# Fitting an antibody Fv to a Vgr OB-fold domain

This site posed a mixed chemical problem: hydrophobic side chains lay among charged ones on its strands, while a neighbouring loop offered glycine backbone and adjacent aspartates. A binder had to cover the nonpolar surface without stranding the polar groups. The target was the OB-fold domain-containing protein of the bacterial Gp5/type VI secretion system Vgr family. All structures and binding effects described here were computed, not measured.

Target: MIYHGIFRGICIDNLDPQARGRVLVRVPAVFGGDDASWAMPCRALGMPGAAPPSVGEAVWVMFEGGDPSHPVIMGTYPQ

Starting Fv: VH: EVKLQQSGAELVKPGASVKLSCTASGFSSTDRIYHWVKQRPGQGLEWIGRIDTKEGDTKYDPKFQGKATITVDMYSNIAYLRLTSLTSEDTAVYYCGRWELKKKKYLWGAGTTVTVSS VL: DIELTQSPSSVPVTLGESVSISCRSSTSLVDDNFPSGIYWFLQRPGQSPQLLIYYVSLRQSGVSDRFSGSGSGTDFTLRISRVEAGDFGVYYCLQKNKGPGTFGSGTKLEIK

The predicted pose of the binder on its target:
């Protein structure tokens, strides 16, 4: 299945064991239930690195080429 | 304190039904997914199913389909496990579990013993 | 239809030793289009299960760094360094990303 566009997610861990700055996210519309995947951060050009989302924080997620195994955190949103 | 309080022990006859409860207190509420697990005397753990009340869906192990029904009362914050057509194979301790996501802790109830005896 | 095979089924350990517990899946848990993971629980005698590790290698808050998880694909390992008296009990692995959740058969850690 290919997933185009933007999806709602929730941060469930922000301490990447591989030290790659990844964030563990749920994306219920894509992964279902309490399933999660490590997502790469997206950073604006010319901006210093931002702090990762807090655990429990709502996030916007897209997938590289629509591939659900490659999620990218696009930002946060208020709930 | 964050805890899951499970209902008391049940002694029931074969063919009957029972409804077990699991009351959540102190949770921050961003994640309301309840899991139910069975453990027969001297045996390992068996996953029964889970309910995600935010997404409004349930998932069951096929061996418990038709045997178990998981529901939740949103007002009281109580999850339920209903077991039907009880046999001696249903004699077990039943545990409920739920994340307190913001603290990165998974909480288990103390378990409810169900004894099916004639 | 996913089977988790734990080995050994029982392992006697002296306090202060290190031990590894294996969990093998009948199908790959991390190579499909949807992420999956392995959880590790300890059940001490007469107690509820306690989560130790989630998503292969992440420790639950408050779990000692003597516990570490690793693995990928079909092979997953829980390591316990410097075993303490509170570490004895039965260890279970669990997967829940592919179909219904499945517990392994358990590994009993007992004093030698």
């Amino acid at each position: 299945m290919i997933y185009h566009g933007i999806f709602r997610g929730i941060c469930i861990d922000n301490l990447d064991p591989q030290a790659r700055g990844r964030v563990l996210v749920r994306v219920p519309a894509v992964f279902g239930g309490d399933d999660a995947s490590w997502a790469m951060p997206c950073r604006a050009l010319g901006m210093p690195g931002a702090a990762p989302p807090s655990v429990g924080e709502a996030v916007w997620v897209m997938f590289e080429g629509g591939d659900p195994s490659h999620p990218v955190i696009m930002g946060t949103y208020p709930q | 304190e964050v805890k899951l309080q499970q209902s008391g022990a049940e002694l029931v006859k074969p063919g009957a039904s029972v409804k077990l409860s699991c009351t959540a207190s102190g949770f921050s509420s961003t994640d309301r997914i309840y899991h139910w697990v069975k453990q027969r005397p001297g045996q390992g753990l068996e996953w029964i199913g889970r309910i995600d009340t935010k997404e409004g869906d349930t998932k069951y192990d096929p061996k418990f389909q038709g045997k178990a029904t998981i529901t939740v009362d949103m007002y009281s914050n109580i999850a339920y496990l209903r077991l039907t057509s009880l046999t001696s194979e249903d004699t077990a301790v039943y545990y409920c579990g739920r994340w307190e996501l913001k603290k990165k802790k998974y909480l288990w109830g103390a378990g409810t013993t169900v004894t099916v005896s004639s | 239809d996913i089977e988790l095979t734990q080995s050994p089924s029982s392992v006697p350990v002296t306090l202060g030793e290190s031990v590894s517990i294996s969990c093998r899946s009948s199908t790959s848990l991390v190579d499909d289009n949807f992420p999956s993971g392995i959880y590790w629980f300890l059940q001490r005698p007469g107690q509820s299960p306690q989560l130790l590790i989630y998503y292969v290698s992440l420790r639950q808050s408050g779990v000692s760094d003597r516990f570490s998880g690793s693995g990928s694909g079909t092979d997953f390992t829980l390591r316990i360094s410097r075993v303490e008296a509170g570490d004895f009990g039965v260890y279970y692995c669990l997967q829940k990303n592919k179909g219904p959740g499945t517990f392994g058969s358990g590994t009993k850690l007992e004093i030698k």

Numbering runs sequentially along each chain. Residues marked heavy or light belong to the antibody, and all others to the target. Each step was made on, and compared with, the best design so far, called the template.

## Step 1. Heavy L101I

Heavy L101I was predicted to improve binding. In CDR-H3, the leucine had rested on Ile12, Val55 and Gly56; isoleucine kept Ile12 but exchanged the others for Ile10 and Arg26. Branching closer to the backbone may have suited this strand surface better. The variant became the template.

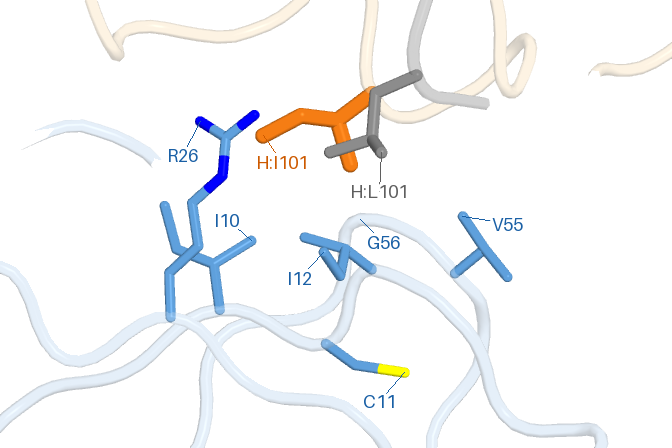
Heavy L101I near target Ile10, Ile12, Arg26 and Val55, with the old side chain gray, the new one orange and target residues blue. Only one of the repeated predictions is pictured each time, with dashes for its possible hydrogen bonds; the description keeps to bonds found in a majority of the models.

## Step 2. Light G37R

The light G37R variant was a better predicted binder than the template. Glycine had made no steady contact from CDR-L1. Arginine lay against Asp35 and hydrogen-bonded to Ser37 and the Ala36 backbone, suggesting that a long hydrogen-bond donor suited this acidic stretch. It was carried forward.

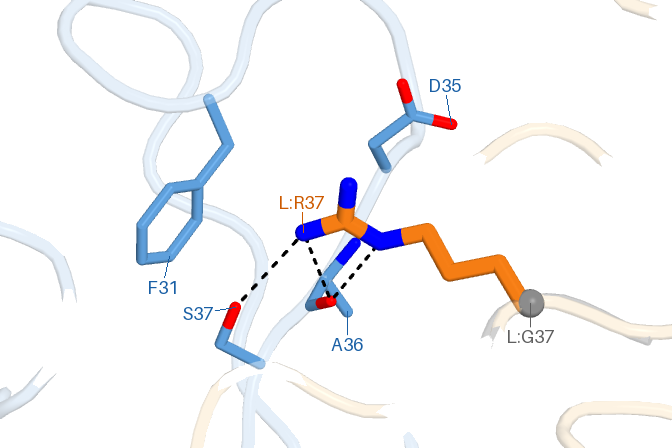
Light G37R beside target Asp35, Ala36 and Ser37.

## Step 3. Heavy R50K + light F34A + light Y54F

Introducing heavy R50K + light F34A + light Y54F lowered predicted binding sharply. Light Ala34 lost the phenylalanine's packing on Phe31 and Ser69, and light Phe54, a framework residue, lacked the hydroxyl that had bonded to Asp13. Heavy position 50 remained marginal. Light Lys96 also lost its salt bridge to Asp35. New contacts elsewhere did not compensate, and no single replacement could be blamed. The template stood.

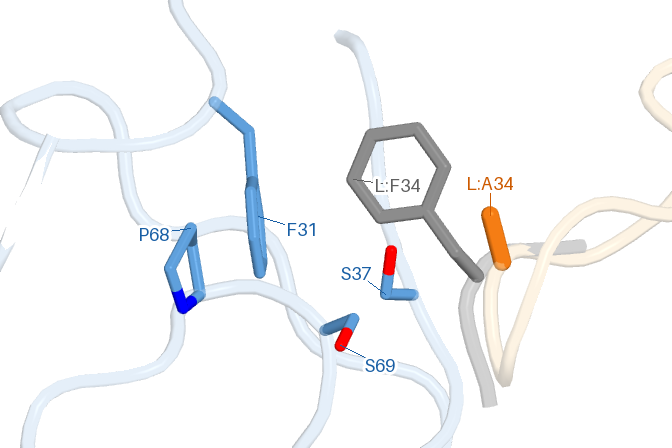
Light F34A with target Phe31, Ser37, Pro68 and Ser69.

## Step 4. Light F34M + light Y55L

Light F34M + light Y55L was predicted to impair binding severely. Methionine only grazed Ser37 and Pro68. In CDR-L2, leucine kept the tyrosine's contact with Leu24 but lost both packing and a backbone hydrogen bond at Ala36, while light Leu58 left Pro17 and Trp38. Either replacement could have been responsible, and both were dropped.

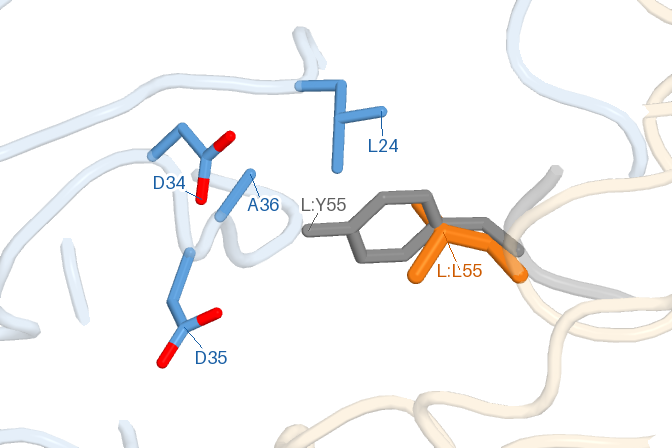
Light Y55L with target Leu24, Asp34, Asp35 and Ala36.

## Step 5. Heavy H35M

The heavy H35M variant was a far worse predicted binder than the template and was discarded. The CDR-H1 histidine had hydrogen-bonded to Asp34; with methionine, no reliable binding arrangement emerged. A plausible reason was that a nonpolar side chain left the carboxylate without one of its partners.

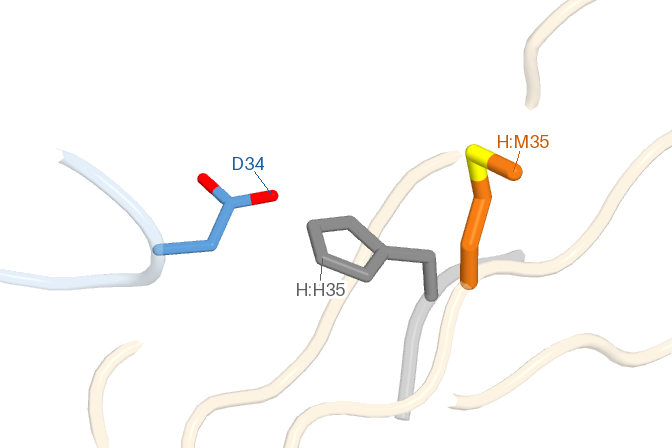
Heavy H35M beside target Asp34.

## Step 6. Light Y55I

Introducing light Y55I lowered predicted binding. Isoleucine merely brushed Leu24 and Trp38, whereas tyrosine had packed against Leu24 and Ala36 and bonded to the latter's backbone. Hydrophobicity alone apparently could not replace the ring's reach and its hydroxyl. The template kept tyrosine.

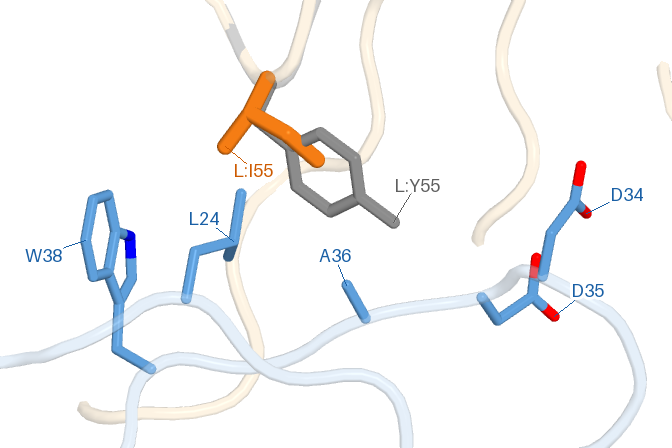
Light Y55I with target Leu24, Ala36 and Trp38.

## Step 7. Light D31G + light K96L

Light D31G + light K96L was predicted to weaken binding greatly, and the complex could not be modelled with confidence. Light Asp31 had only skimmed Ser69, whereas light Lys96 in CDR-L3 had formed salt bridges with Asp34 and Asp35. Losing that charge was the likelier cause, although glycine might also have loosened CDR-L1. Neither was kept.

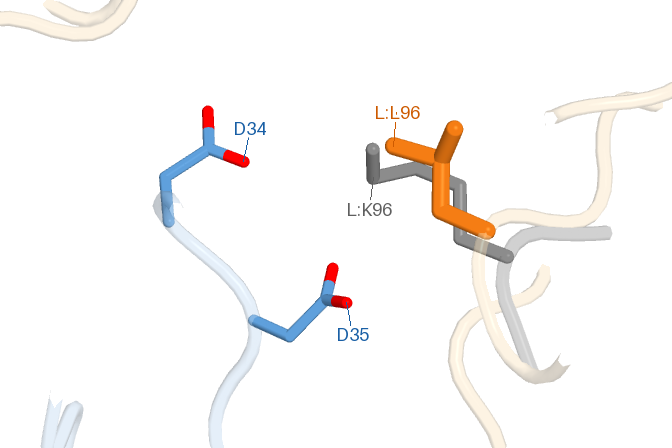
Light K96L laid onto the earlier design's pose, beside target Asp34 and Asp35.

## Step 8. Light Y55V

The light Y55V variant was predicted to bind far less well than the template, which stayed unchanged. No dependable placement on the target was found. Like leucine and isoleucine, valine could supply neither an aromatic face nor a side-chain hydrogen bond to Ala36, and its shorter reach may have made matters worse.

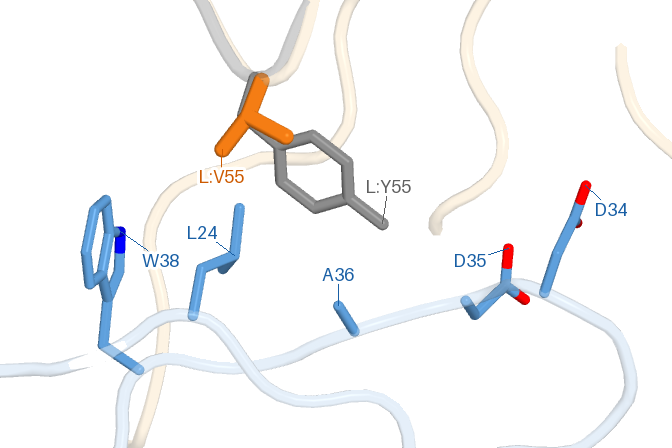
Light Y55V laid onto the earlier design's pose, near target Leu24, Ala36 and Trp38.

## Step 9. Heavy I33Y + light F34I

Introducing heavy I33Y + light F34I raised predicted binding. Heavy Tyr33 preserved the packing on Gly33 and Asp34 and added a hydrogen bond to the Gly33 backbone, which glycine leaves accessible. Light Ile34 kept Ser69 but gave up Phe31, and heavy Ile101 lost Ile10 and Arg26. The new bond may have outweighed these losses, but the replacements were not tested separately. Both entered the template.

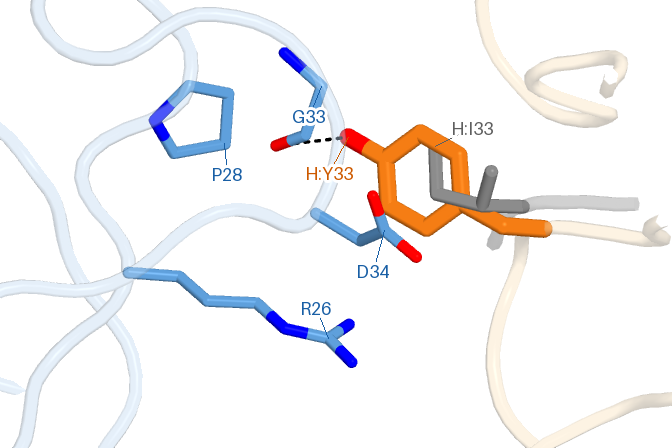
Heavy I33Y with target Arg26, Pro28, Gly33 and Asp34.

## Step 10. Light N33L

Light N33L was predicted to impair binding badly and was not retained. The CDR-L1 asparagine had hydrogen-bonded to the Ser69 backbone, whereas leucine made only glancing contact there. Light Leu58 also lost Pro17. Because the two side chains are similar in size, the missing amide was the likely explanation.

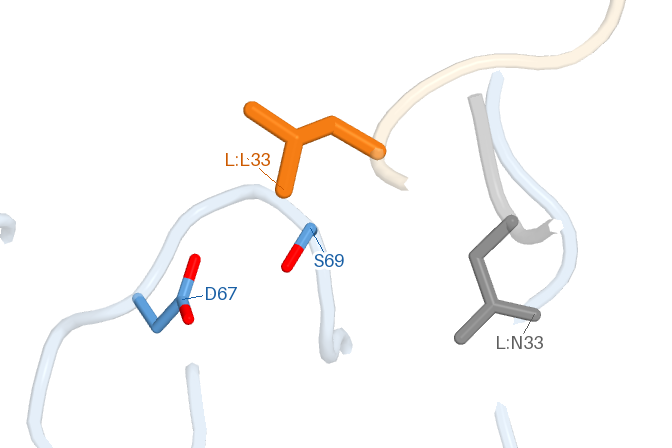
Light N33L near target Asp67 and Ser69, with the old binder laid onto the new pose.

## Step 11. Light P35G + light K96N

The light P35G + light K96N variant was a much poorer predicted binder than the template. Glycine lost the proline's packing on Ser37 and Trp38, and asparagine offered a neutral hydrogen bond to Asp35 in place of the lysine's salt bridges. The binder shifted, and heavy Asp31 lost its salt bridge to Arg26. As in step 7, removal of the charge was suspect but not isolated. The pair was dropped.

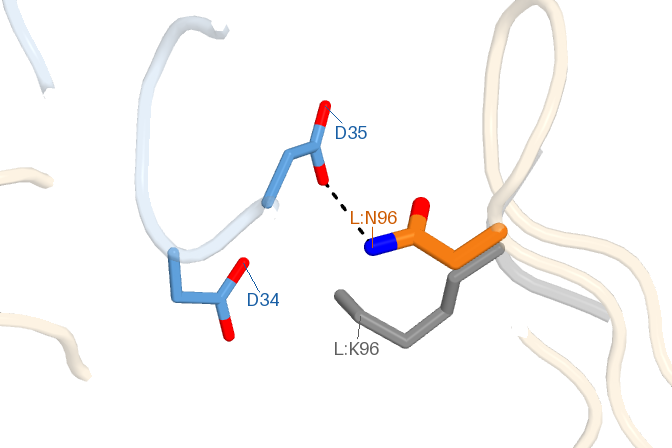
Light K96N beside target Asp34 and Asp35.

## Step 12. Light R37Y

Introducing light R37Y lowered predicted binding steeply. Tyrosine still lay against Asp35 and bonded to the Ala36 backbone, but the hydrogen bond to Ser37 disappeared. Light Pro35 lost Trp38, and light Leu58 lost Asp13. A rigid, neutral ring seemed unable to stand in for arginine's charge and multiple donors, so arginine stayed.

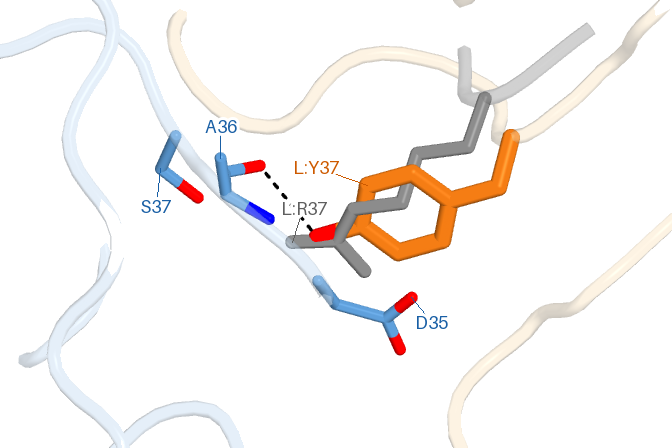
Light R37Y with target Asp35, Ala36 and Ser37.

## Step 13. Heavy R50S + light P35D + light P100L

Heavy R50S + light P35D + light P100L was predicted to improve binding. None of the new side chains touched the target steadily, and the packing of light Pro35 was lost, so their own contacts did not explain the result. Elsewhere, light Arg37 gained a salt bridge to Asp35, heavy Lys59 met Gly32, and heavy Ile101 regained Arg26. The loops may have settled differently. All three replacements were carried forward.

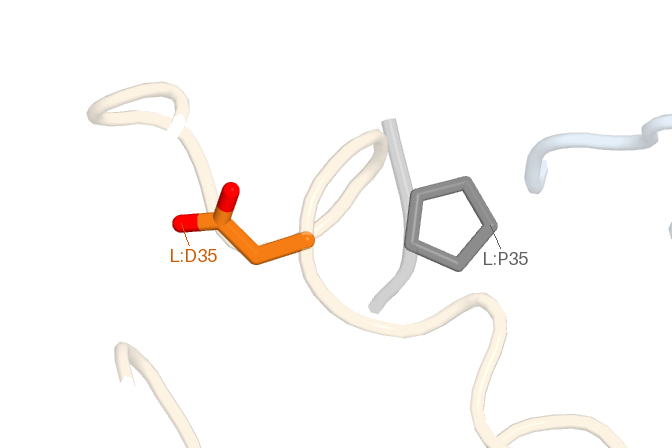
Light P35D, with the old binder laid onto the new pose and no target residue close enough to be drawn.

## Step 14. Light R37W

The light R37W variant was a far worse predicted binder than the template. Tryptophan packed on Ala36 and Ser37 and kept the Ala36 backbone bond, but lost the Asp35 salt bridge and the Ser37 hydrogen bond. As with tyrosine, aromatic bulk apparently could not replace those polar interactions. The template was unchanged.

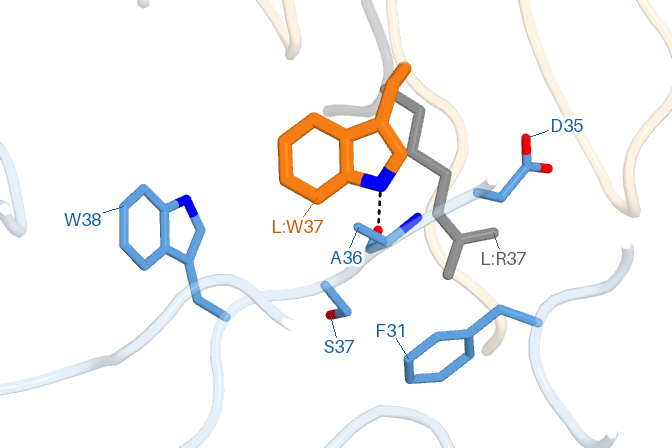
Light R37W with target Phe31, Asp35, Ala36, Ser37 and Trp38.

## Step 15. Heavy K104R

Introducing heavy K104R left predicted binding about the same. This CDR-H3 arginine preserved the salt bridge to Asp13 and added a hydrogen bond to Asn14, but lost Val55, while heavy Ile101 lost Arg26. Gains and losses seemed to cancel, and the template kept lysine.

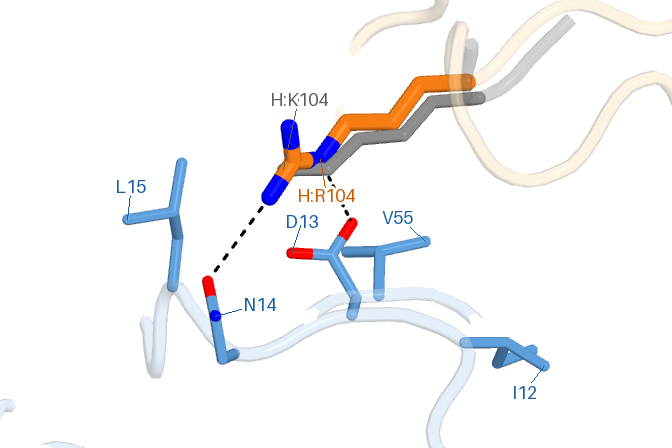
Heavy K104R near target Asp13, Asn14 and Val55.

## Step 16. Heavy R32L + heavy I101A + light R37M

Heavy R32L + heavy I101A + light R37M was predicted to impair binding severely, leaving no credible model of the complex. Heavy Arg32 had been only marginally in contact with Pro28. However, alanine shortened the side chain covering Ile12 and Arg26, and methionine removed the charge and donors facing Asp35 through Ser37. Their shares could not be separated, and none was kept.

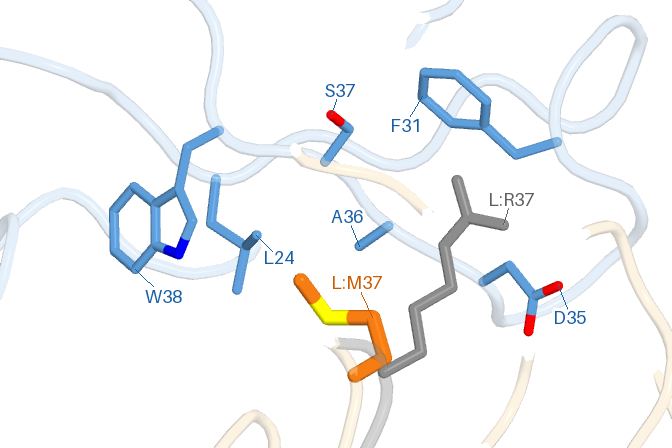
Light R37M with target Asp35, Ala36, Ser37 and Trp38.

## The resulting design

The best design was the template from step 13, combining heavy I33Y + R50S + L101I with light F34I + P35D + G37R + P100L. It was predicted to bind far better than the starting Fv, with a confidently modelled interface.

Final Fv: VH: EVKLQQSGAELVKPGASVKLSCTASGFSSTDRYYHWVKQRPGQGLEWIGSIDTKEGDTKYDPKFQGKATITVDMYSNIAYLRLTSLTSEDTAVYYCGRWEIKKKKYLWGAGTTVTVSS VL: DIELTQSPSSVPVTLGESVSISCRSSTSLVDDNIDSRIYWFLQRPGQSPQLLIYYVSLRQSGVSDRFSGSGSGTDFTLRISRVEAGDFGVYYCLQKNKGLGTFGSGTKLEIK

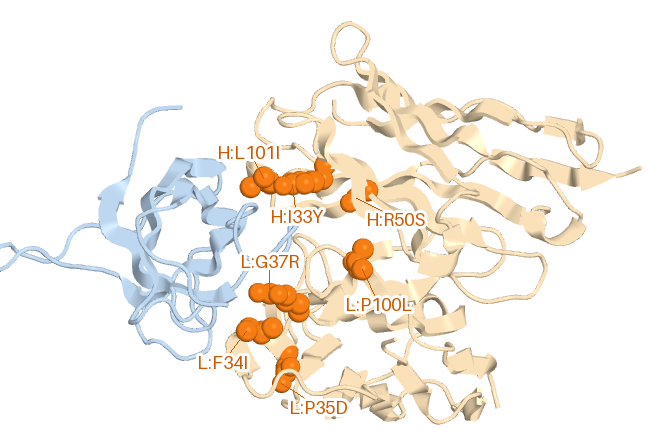
The whole final complex, with the target pale blue, the binder pale orange and side chains that differ from the start as orange spheres.

## What the target wants from a binder

The predictions favored positive charges and hydrogen-bond donors around the stretch from Gly33 to Ser37. Heavy His35 served Asp34, light Arg37 engaged Asp35 through Ser37, and light Tyr55 combined packing on Leu24 with a bond to the Ala36 backbone. Light Lys96, bridging Asp34 and Asp35, and heavy Tyr33, bonded to Gly33, fitted this pattern, though neither was tested alone.

Beyond that stretch, they favored an amide at light 33 for the Ser69 backbone and isoleucine over leucine at heavy 101, against Ile12. Lysine or arginine at heavy 104 suited Asp13, which also bonded to light Tyr54.

The replacements to avoid were aliphatic residues at light 55, aromatics at light 37, and nonpolar substitutes at heavy 35 or light 33. Removing the charge at light 96 also looked risky. Overall, the models favored packing that preserved partners for the target's carboxylates and exposed backbone.